# Shaping a minibinder against a Lacticaseibacillus DUF3284 protein

The starting design was an 87-residue helical minibinder, modelled against a DUF3284 domain-containing protein from Lacticaseibacillus.

Target sequence: MKITMNLPVEPAIFFKQLQLSALADIRTHTGREPLPGSLRGFSYAKKWPNGRQARLQITDMEPNKVYAYTLATPQDDFRVSYRLVPLASGKSRLEYEESLVAKTVRGTANNRVSGILMGWFRKRRFKKMVLKMCQS

Starting binder: DEEDDFEDLVDDFLDTLFYGLGGFPFDFKYLDDDDFADYLFFAKFYFKFLKKSGFSDKEIRYFKYKFFKYFTRFFREFLRYKRRQRR

Modelled complex:
């Protein structure tokens, strides 16, 4: 999934919220509070309410430009990147990308459950959250 | 087992839907009460979509059960977060 959107804030404002969200997630899952400048390469385990586990690794943390991570589960490797490009008048462009590399072939039920509606909903939720991050 | 595979796929779907599995890290800080209407609105259309897509009544009942179980837990977590922010 790829989303490009213009933000009503400069890169530093949005990137700070990304960084705060990353730190909050690390604290929630590990109890640790690493320094913001030490996040590249930081790795931790996540556990979802259904007991599912994954390993998150921060692959890029370039101030005001890039935040990227991988999320590895037994079934999938998932990659996420946020790239920020400054625009005129204190605005920015966000280039969001996520990609999935399946480690296993999912059955017919996976094909029947996933769909265009999930993609629409996820894009809607993402855009709303991003705009709220700009207002923070 | 085929039934276990379906249940796992439903959980993967709902983890993605509510907690953004493999996407943007979820954070209650950026969520408002109005956003919960989005989840319920999506659910209404998605249950109809499942029926039209040939899912059995049993499969749809299971999905509805799991959806509302996730929704209730997610909403309670949100309320706990909001109480902590008021302090």
């Amino acid at each position: 999934m790829k989303i490009t959107m213009n933000l009503p804030v400069e890169p530093a404002i949005f990137f700070k919220q990304l960084q705060l969200s990353a730190l909050a997630d690390i604290r929630t899952h590990t109890g640790r509070e690493p320094l913001p400048g030490s996040l590249r390469g930081f790795s931790y385990a996540k556990k979802w309410p259904n007991g599912r586990q994954a390993r998150l690794q921060i692959t890029d943390m370039e101030p005001n430009k890039v935040y990227a991570y991988t999320l590895a589960t037994p079934q999938d490797d998932f990659r996420v990147s946020y790239r920020l490009v400054p625009l005129a008048s204190g605005k920015s462009r966000l280039e969001y990308e996520e990609s999935l590399v399946a480690k296993t072939v999912r059955g017919t039920a996976n094909n029947r459950v996933s769909g265009i509606l999930m993609g629409w909903f996820r894009k809607r939720r993402f855009k709303k959250m991003v705009l709220k991050m700009c207002q923070s | 087992d085929e039934e276990d595979d379906f249940e796992d796929l439903v959980d993967d779907f709902l983890d993605t839907l509510f907690y953004g599995l493999g996407g943007f890290p979820f954070d209650f800080k950026y969520l408002d009460d109005d956003d919960f209407a989005d989840y319920l609105f999506f659910a209404k259309f998605y249950f109809k979509f499942l029926k039209k897509s040939g899912f059995s009544d049993k499969e749809i009942r299971y999905f509805k059960y799991k959806f509302f179980k996730y929704f209730t837990r997610f909403f309670r977590e949100f309320l706990r977060y909001k109480r902590r922010q008021r302090r």

The binder's first two helices lay against a greasy stretch of the target that included Leu117, Met118 and Phe121, while the loop between them reached toward target Tyr69 and Met133. Binder aspartates paired with surrounding arginines and lysines. Every structure here, and every verdict on whether binding rose, fell or held, came from computation rather than measurement.

Each step applied binder mutations to the working design, meaning the best one so far, and was compared with it.

## Helix 2 and the basic patch

The first step tested leucine in place of Thr16, glutamate in place of Asp38 and glutamate in place of Tyr70: predicted binding improved. Leu16 kept the contact with target Met118 and also reached target Arg122, plausibly through its larger nonpolar side chain. Glu38 preserved the salt bridges to target Arg124, Arg125 and Lys128, while position 70 stayed peripheral. All three were carried forward, their separate contributions unknown.

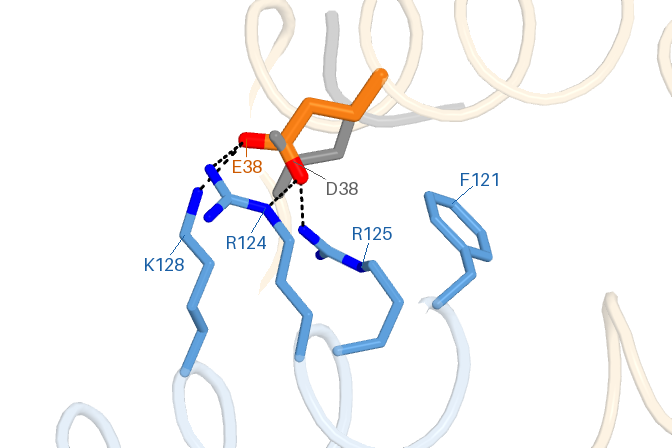
Glutamate in place of Asp38 near target Arg124, Arg125 and Lys128, with the old side chain gray, the new one orange and target residues blue. In every panel, a dashed line is a polar contact in that particular model; the description keeps to bonds found in a majority of the models.

Per the model, binding with leucine in place of Glu38, methionine in place of Phe45 and phenylalanine in place of Leu50 moved sharply downward. No reliable pose emerged. Leucine could not have made Glu38's salt bridges, and the other mutations may have disturbed the binder's own packing, but the cause stayed uncertain.

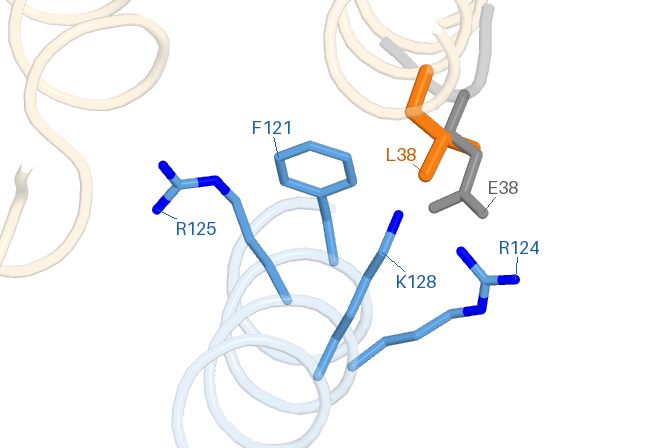
Leucine in place of Glu38, with target Phe121, Arg124, Arg125 and Lys128.

Basically, tryptophan in place of Pro25, tyrosine in place of Glu70 and isoleucine in place of Arg73 left predicted binding about level. Unlike the proline, Trp25 lay against target Arg122, Arg125, Phe126 and Met129, and Ile73 still touched target Pro49 and Asn50. The added contact brought no net gain, so the working design stood.

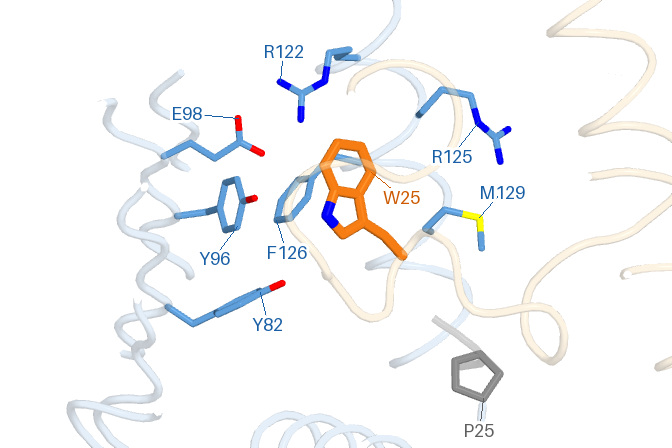
Tryptophan in place of Pro25 near target Arg122, Phe126 and Met129, with the old binder overlaid on the new pose.

## The loop after helix 1

Next came phenylalanine in place of Leu9, proline in place of Leu21 and asparagine in place of Gly22: computed binding improved. Phe9 traded target Arg106 for Ala109 and Asn110 while keeping Val113. Pro21 retained the packing on target Phe78, Val80 and Glu98, perhaps also stiffening the loop, and Asn22 hydrogen-bonded to target Tyr69, which glycine had only grazed. Binder Asp5 gained hydrogen bonds to the target backbone at Gly107 and Thr108. This became the working design.

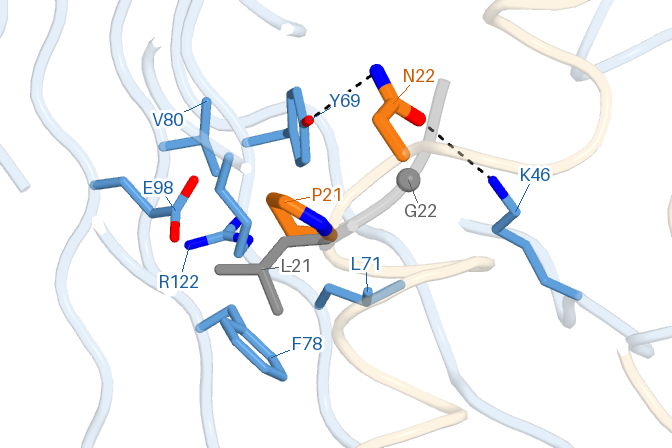
Proline in place of Leu21 and asparagine in place of Gly22, with target Tyr69, Phe78, Val80 and Glu98.

In the model, binding with arginine in place of Glu2, glutamine in place of Phe26 and asparagine in place of Ser53 fell steeply. Phe26 had rested on target Ser21 and Met129, whereas polar Gln26 only brushed target Trp48 and Pro49. The binder shifted and Asp5 lost its hydrogen bonds. The other mutated positions had contributed little contact, making the missing ring a reasonable suspect.

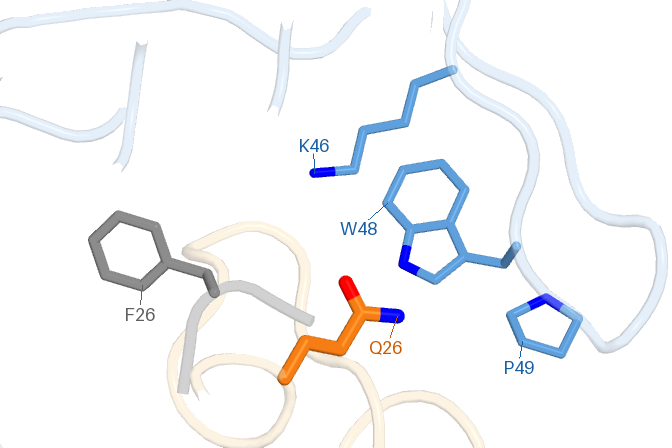
Glutamine in place of Phe26 near target Lys46, Trp48 and Pro49, with the old binder overlaid on the new pose.

Leucine in place of Phe6, methionine in place of Phe26 and tyrosine in place of Glu70 pushed predicted binding far downward. None of the new side chains held a lasting target contact, and the pose moved again. Methionine is nonpolar, so position 26 may have needed phenylalanine's shape as well as its greasiness.

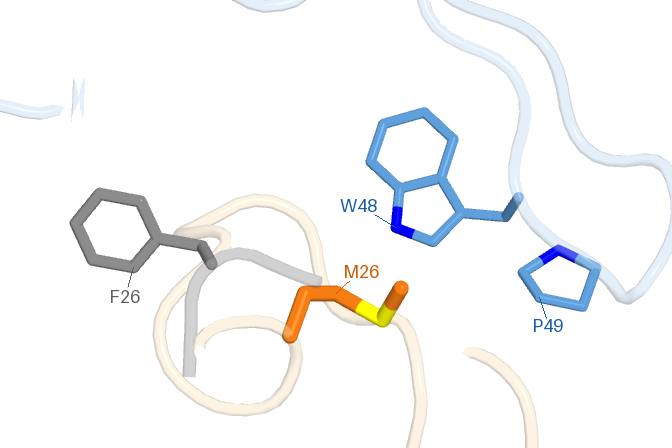
Methionine in place of Phe26 near target Trp48 and Pro49, with the old binder overlaid on the new pose.

Then it was glutamine in place of Asp15, tyrosine in place of Asn22 and glutamine in place of Glu38: predicted binding roughly held. Gln15 kept a hydrogen bond to target Asn50 but lost the salt bridge to target Arg52, and Tyr22 bonded to target Tyr69 through the backbone. Gln38 gave up its salt bridges too, while binder Asp32 gained one to target Lys128. Neighboring acids apparently could cover this patch, though the mutations were not kept.

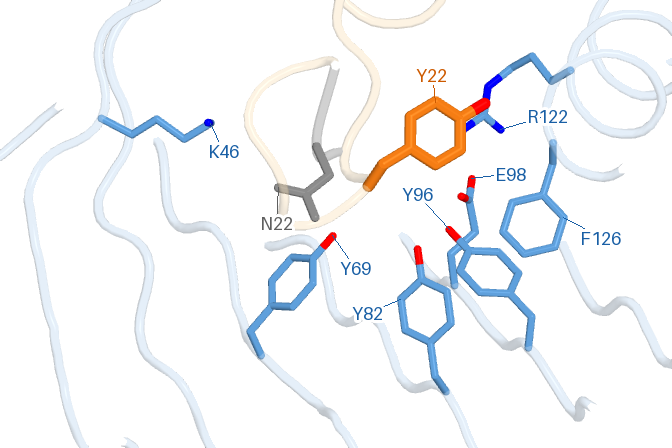
Tyrosine in place of Asn22, with target Lys46, Tyr69, Tyr96 and Glu98.

Per the model, binding with lysine in place of Asp11, glutamine in place of Asp27 and leucine in place of Phe49 moved upward. The mutated side chains hardly explained it: Lys11 gave up a salt bridge to target Arg52, Gln27 had no stable partner, and Leu49 covered target Val113 and Leu117 as before. Elsewhere, binder Tyr19 gained contacts with target Asn50 and Arg52, and Asn22 settled on target Tyr96. All three mutations joined the working design.

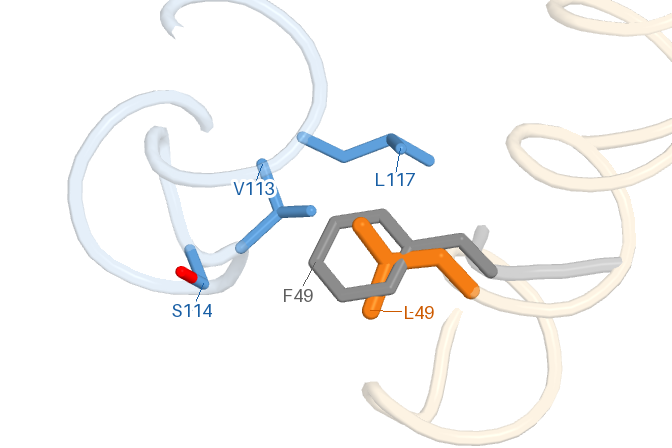
Leucine in place of Phe49, with target Val113, Ser114 and Leu117.

## Aromatic side chains across the interface

Basically, leucine in place of Phe9, methionine in place of Tyr19 and aspartate in place of Phe24 drove predicted binding far down. Leu9 kept only target Asn110, and Met19 lost the tyrosine's seat on target Trp48, Pro49 and Asn50. Asp24 paired with target Lys46 but sat near target Asp25, a likely repulsion. The pose shifted as well.

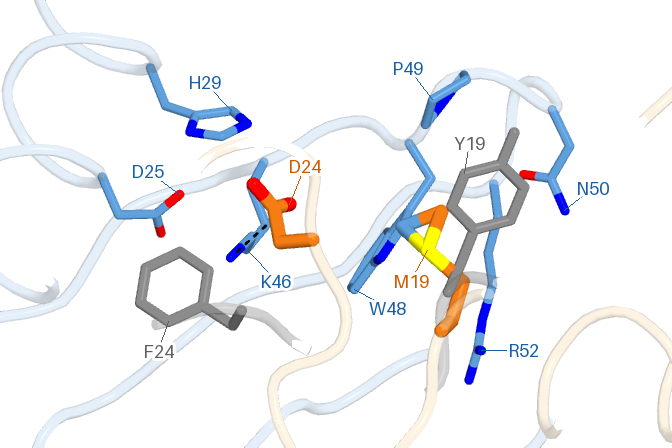
Aspartate in place of Phe24 and methionine in place of Tyr19, with target Asp25, Lys46, Trp48 and Pro49.

The next step tried tyrosine in place of Leu16, aspartate in place of Tyr19 and glutamate in place of Phe55: computed binding worsened greatly. In a displaced pose, Tyr16 lost target Met118, Asp19 scarcely reached target Trp48, and Glu55 left target Arg112 and Val113. Acids seemed poor substitutes for packed rings, even on this arginine-rich surface.

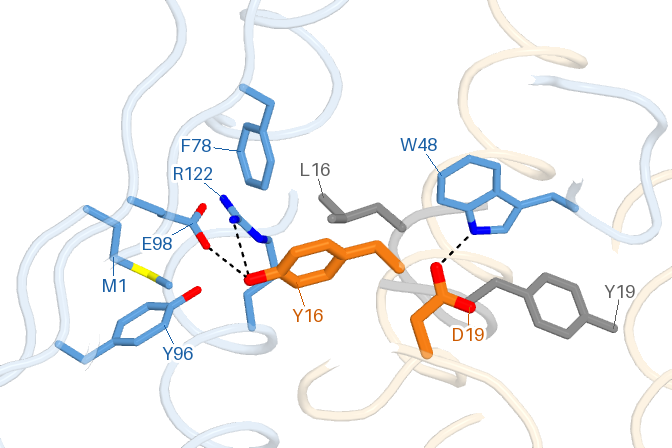
Aspartate in place of Tyr19 and tyrosine in place of Leu16 near target Trp48, Phe78 and Arg122, with the old binder overlaid on the new pose.

Modelled binding with glutamate in place of Pro25, aspartate in place of Tyr30 and methionine in place of Arg73 dropped heavily. Asp30 stayed against target Lys132 but lost the hydrogen bond to target Gln17 and the packing on target Met133, probably being too short for either. Contacts at the other two positions were unchanged.

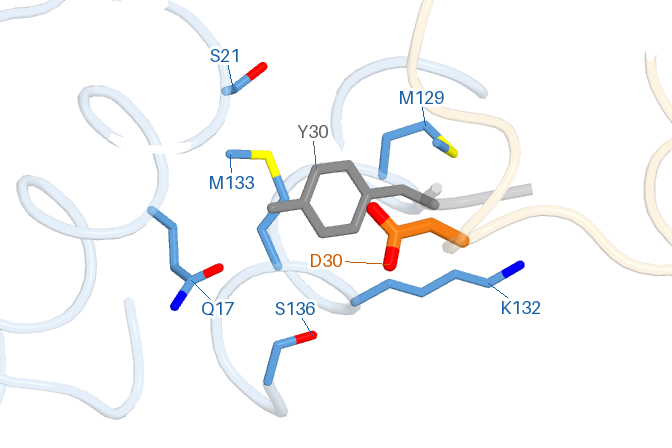
Aspartate in place of Tyr30, with target Gln17, Lys132 and Met133.

Threonine in place of Asn22, tyrosine in place of Phe26 and leucine in place of Phe42 sent predicted binding sharply downward. Thr22 still touched target Tyr96, but Tyr26 left target Met129 and Met133, and Leu42 lost target Met118. The added hydroxyl at position 26 may have suited the methionines poorly, although no variant isolated it.

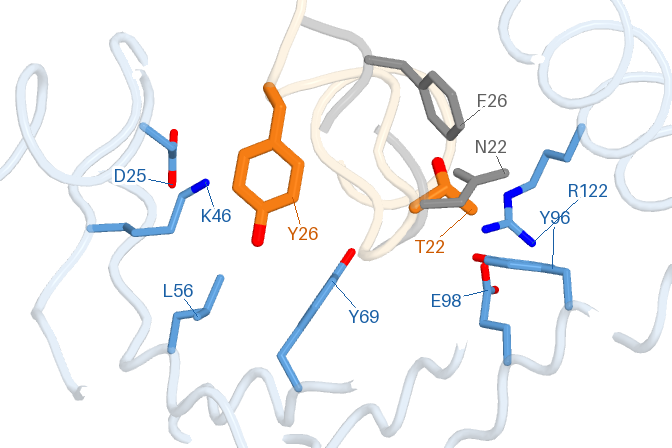
Tyrosine in place of Phe26 and threonine in place of Asn22 near target Asp25, Tyr69 and Tyr96, with the old binder overlaid on the new pose.

Then came tryptophan in place of Tyr19, tryptophan in place of Ser53 and tyrosine in place of Arg73: predicted binding worsened. Trp19 kept the tyrosine's partners, Trp53 added target Ser114 and Leu117, and Tyr73 hydrogen-bonded to the backbone of target Pro49. These contacts did not explain the decline, but Asp5 lost its bonds to target Thr108 and Ala109, suggesting the extra bulk had nudged helix 1.

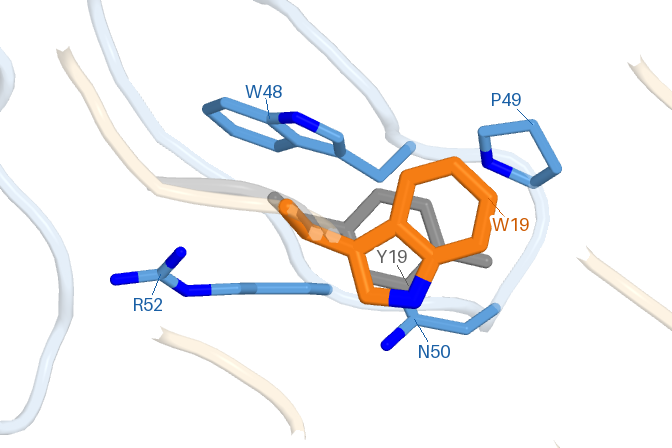
Tryptophan in place of Tyr19, with target Trp48, Pro49, Asn50 and Arg52.

## Helix 1 and the target's Arg106 region

Per the model, binding with asparagine in place of Asp12, glycine in place of Phe55 and isoleucine in place of Glu59 moved downward. Neutral Asn12 lost the salt bridge to target Arg106. Target Arg112 lost both its packing partner, Phe55, and its charge partner, Glu59, so either site could have been responsible.

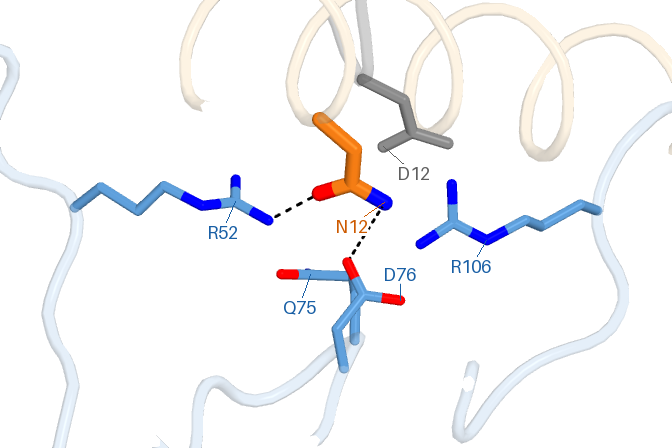
Asparagine in place of Asp12, with target Arg52, Gln75, Asp76 and Arg106.

Basically, asparagine in place of Asp12, valine in place of Leu17 and tyrosine in place of Phe45 pushed predicted binding far downward. The bridge to target Arg106 vanished again, and the shorter Val17 kept target Met118 but missed target Phe121. Tyr45 found target Trp120, evidently without compensating.

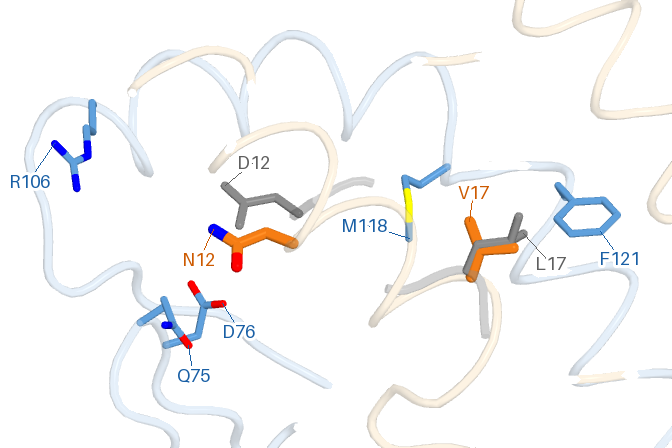
Valine in place of Leu17 and asparagine in place of Asp12, with target Arg106, Met118 and Phe121.

Another step tested tyrosine in place of Asp5, isoleucine in place of Phe42 and asparagine in place of Arg73: computed binding worsened greatly. Tyr5 leaned on target Arg106, abandoning the hydrogen bonds to target Thr108 and Ala109. A small carboxylate is well suited to exposed backbone amides at a helix start, which a ring cannot cap in the same way. Ile42 also lost target Met118, and Asn73 fell short of target Pro49 and Asn50.

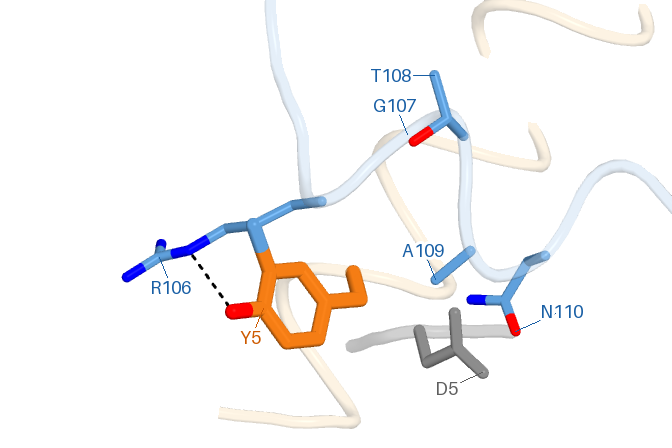
Tyrosine in place of Asp5, with target Arg106, Gly107, Thr108 and Ala109.

Modelled binding with leucine in place of Phe9, isoleucine in place of Phe55 and aspartate in place of Glu77 fell a long way. Leu9 only skimmed target Ala109 and Asn110, Ile55 left target Arg112 and Val113, and Asp77 barely reached target Pro49. Asp5 also lost its hold on target Thr108. Each replacement was smaller and probably lacked the necessary reach.

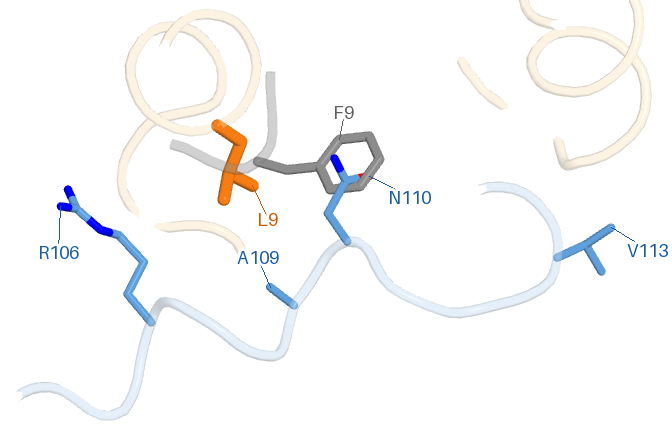
Leucine in place of Phe9, with target Arg106, Ala109, Asn110 and Val113.

## The complete interface

The best design combined Phe9, Lys11, Leu16, Pro21, Asn22, Gln27, Glu38, Leu49 and Glu70. It was predicted to bind far better than the start, with a confidently modelled interface.

Final binder: DEEDDFEDFVKDFLDLLFYGPNGFPFQFKYLDDDDFAEYLFFAKFYFKLLKKSGFSDKEIRYFKYKFFKEFTRFFREFLRYKRRQRR

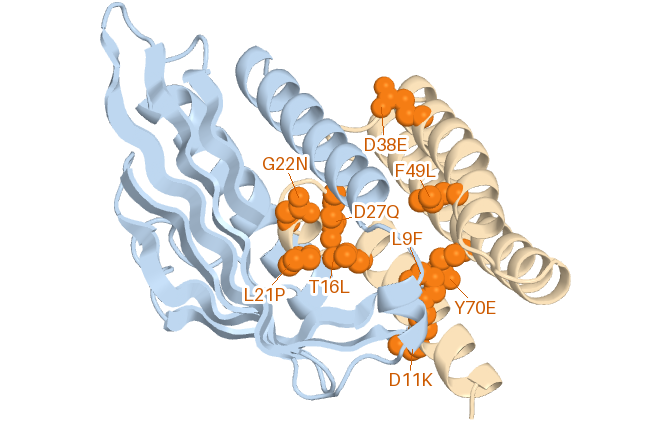
The final complex, with the target pale blue, the binder pale orange and side chains that differ from the start as orange spheres.

Because mutations came in groups, single-position lessons remained inferences. The predictions favored a nonpolar center, with binder Phe13, Leu16, Leu17, Phe42 and Leu49 covering target Val113, Leu117, Met118 and Phe121, and Pro21 against target Phe78 and Val80. Around it they favored rings: Phe9 on target Ala109 and Asn110, Tyr19 on target Trp48 and Pro49, Phe26 and Tyr30 by target Met133, and Phe55 on target Arg112 and Val113.

At the edges, they favored Asp5 bonding to target Thr108 and Ala109, Asp12 facing target Arg106, and acids at binder positions 32, 35 and 38 facing the target's basic helix, though position 38 tolerated glutamine in one combination. They disfavored shrinking the packed side chains, exchanging those rings for acids, replacing Phe26 even conservatively, and adding bulk that came at the expense of Asp5's hydrogen bonds.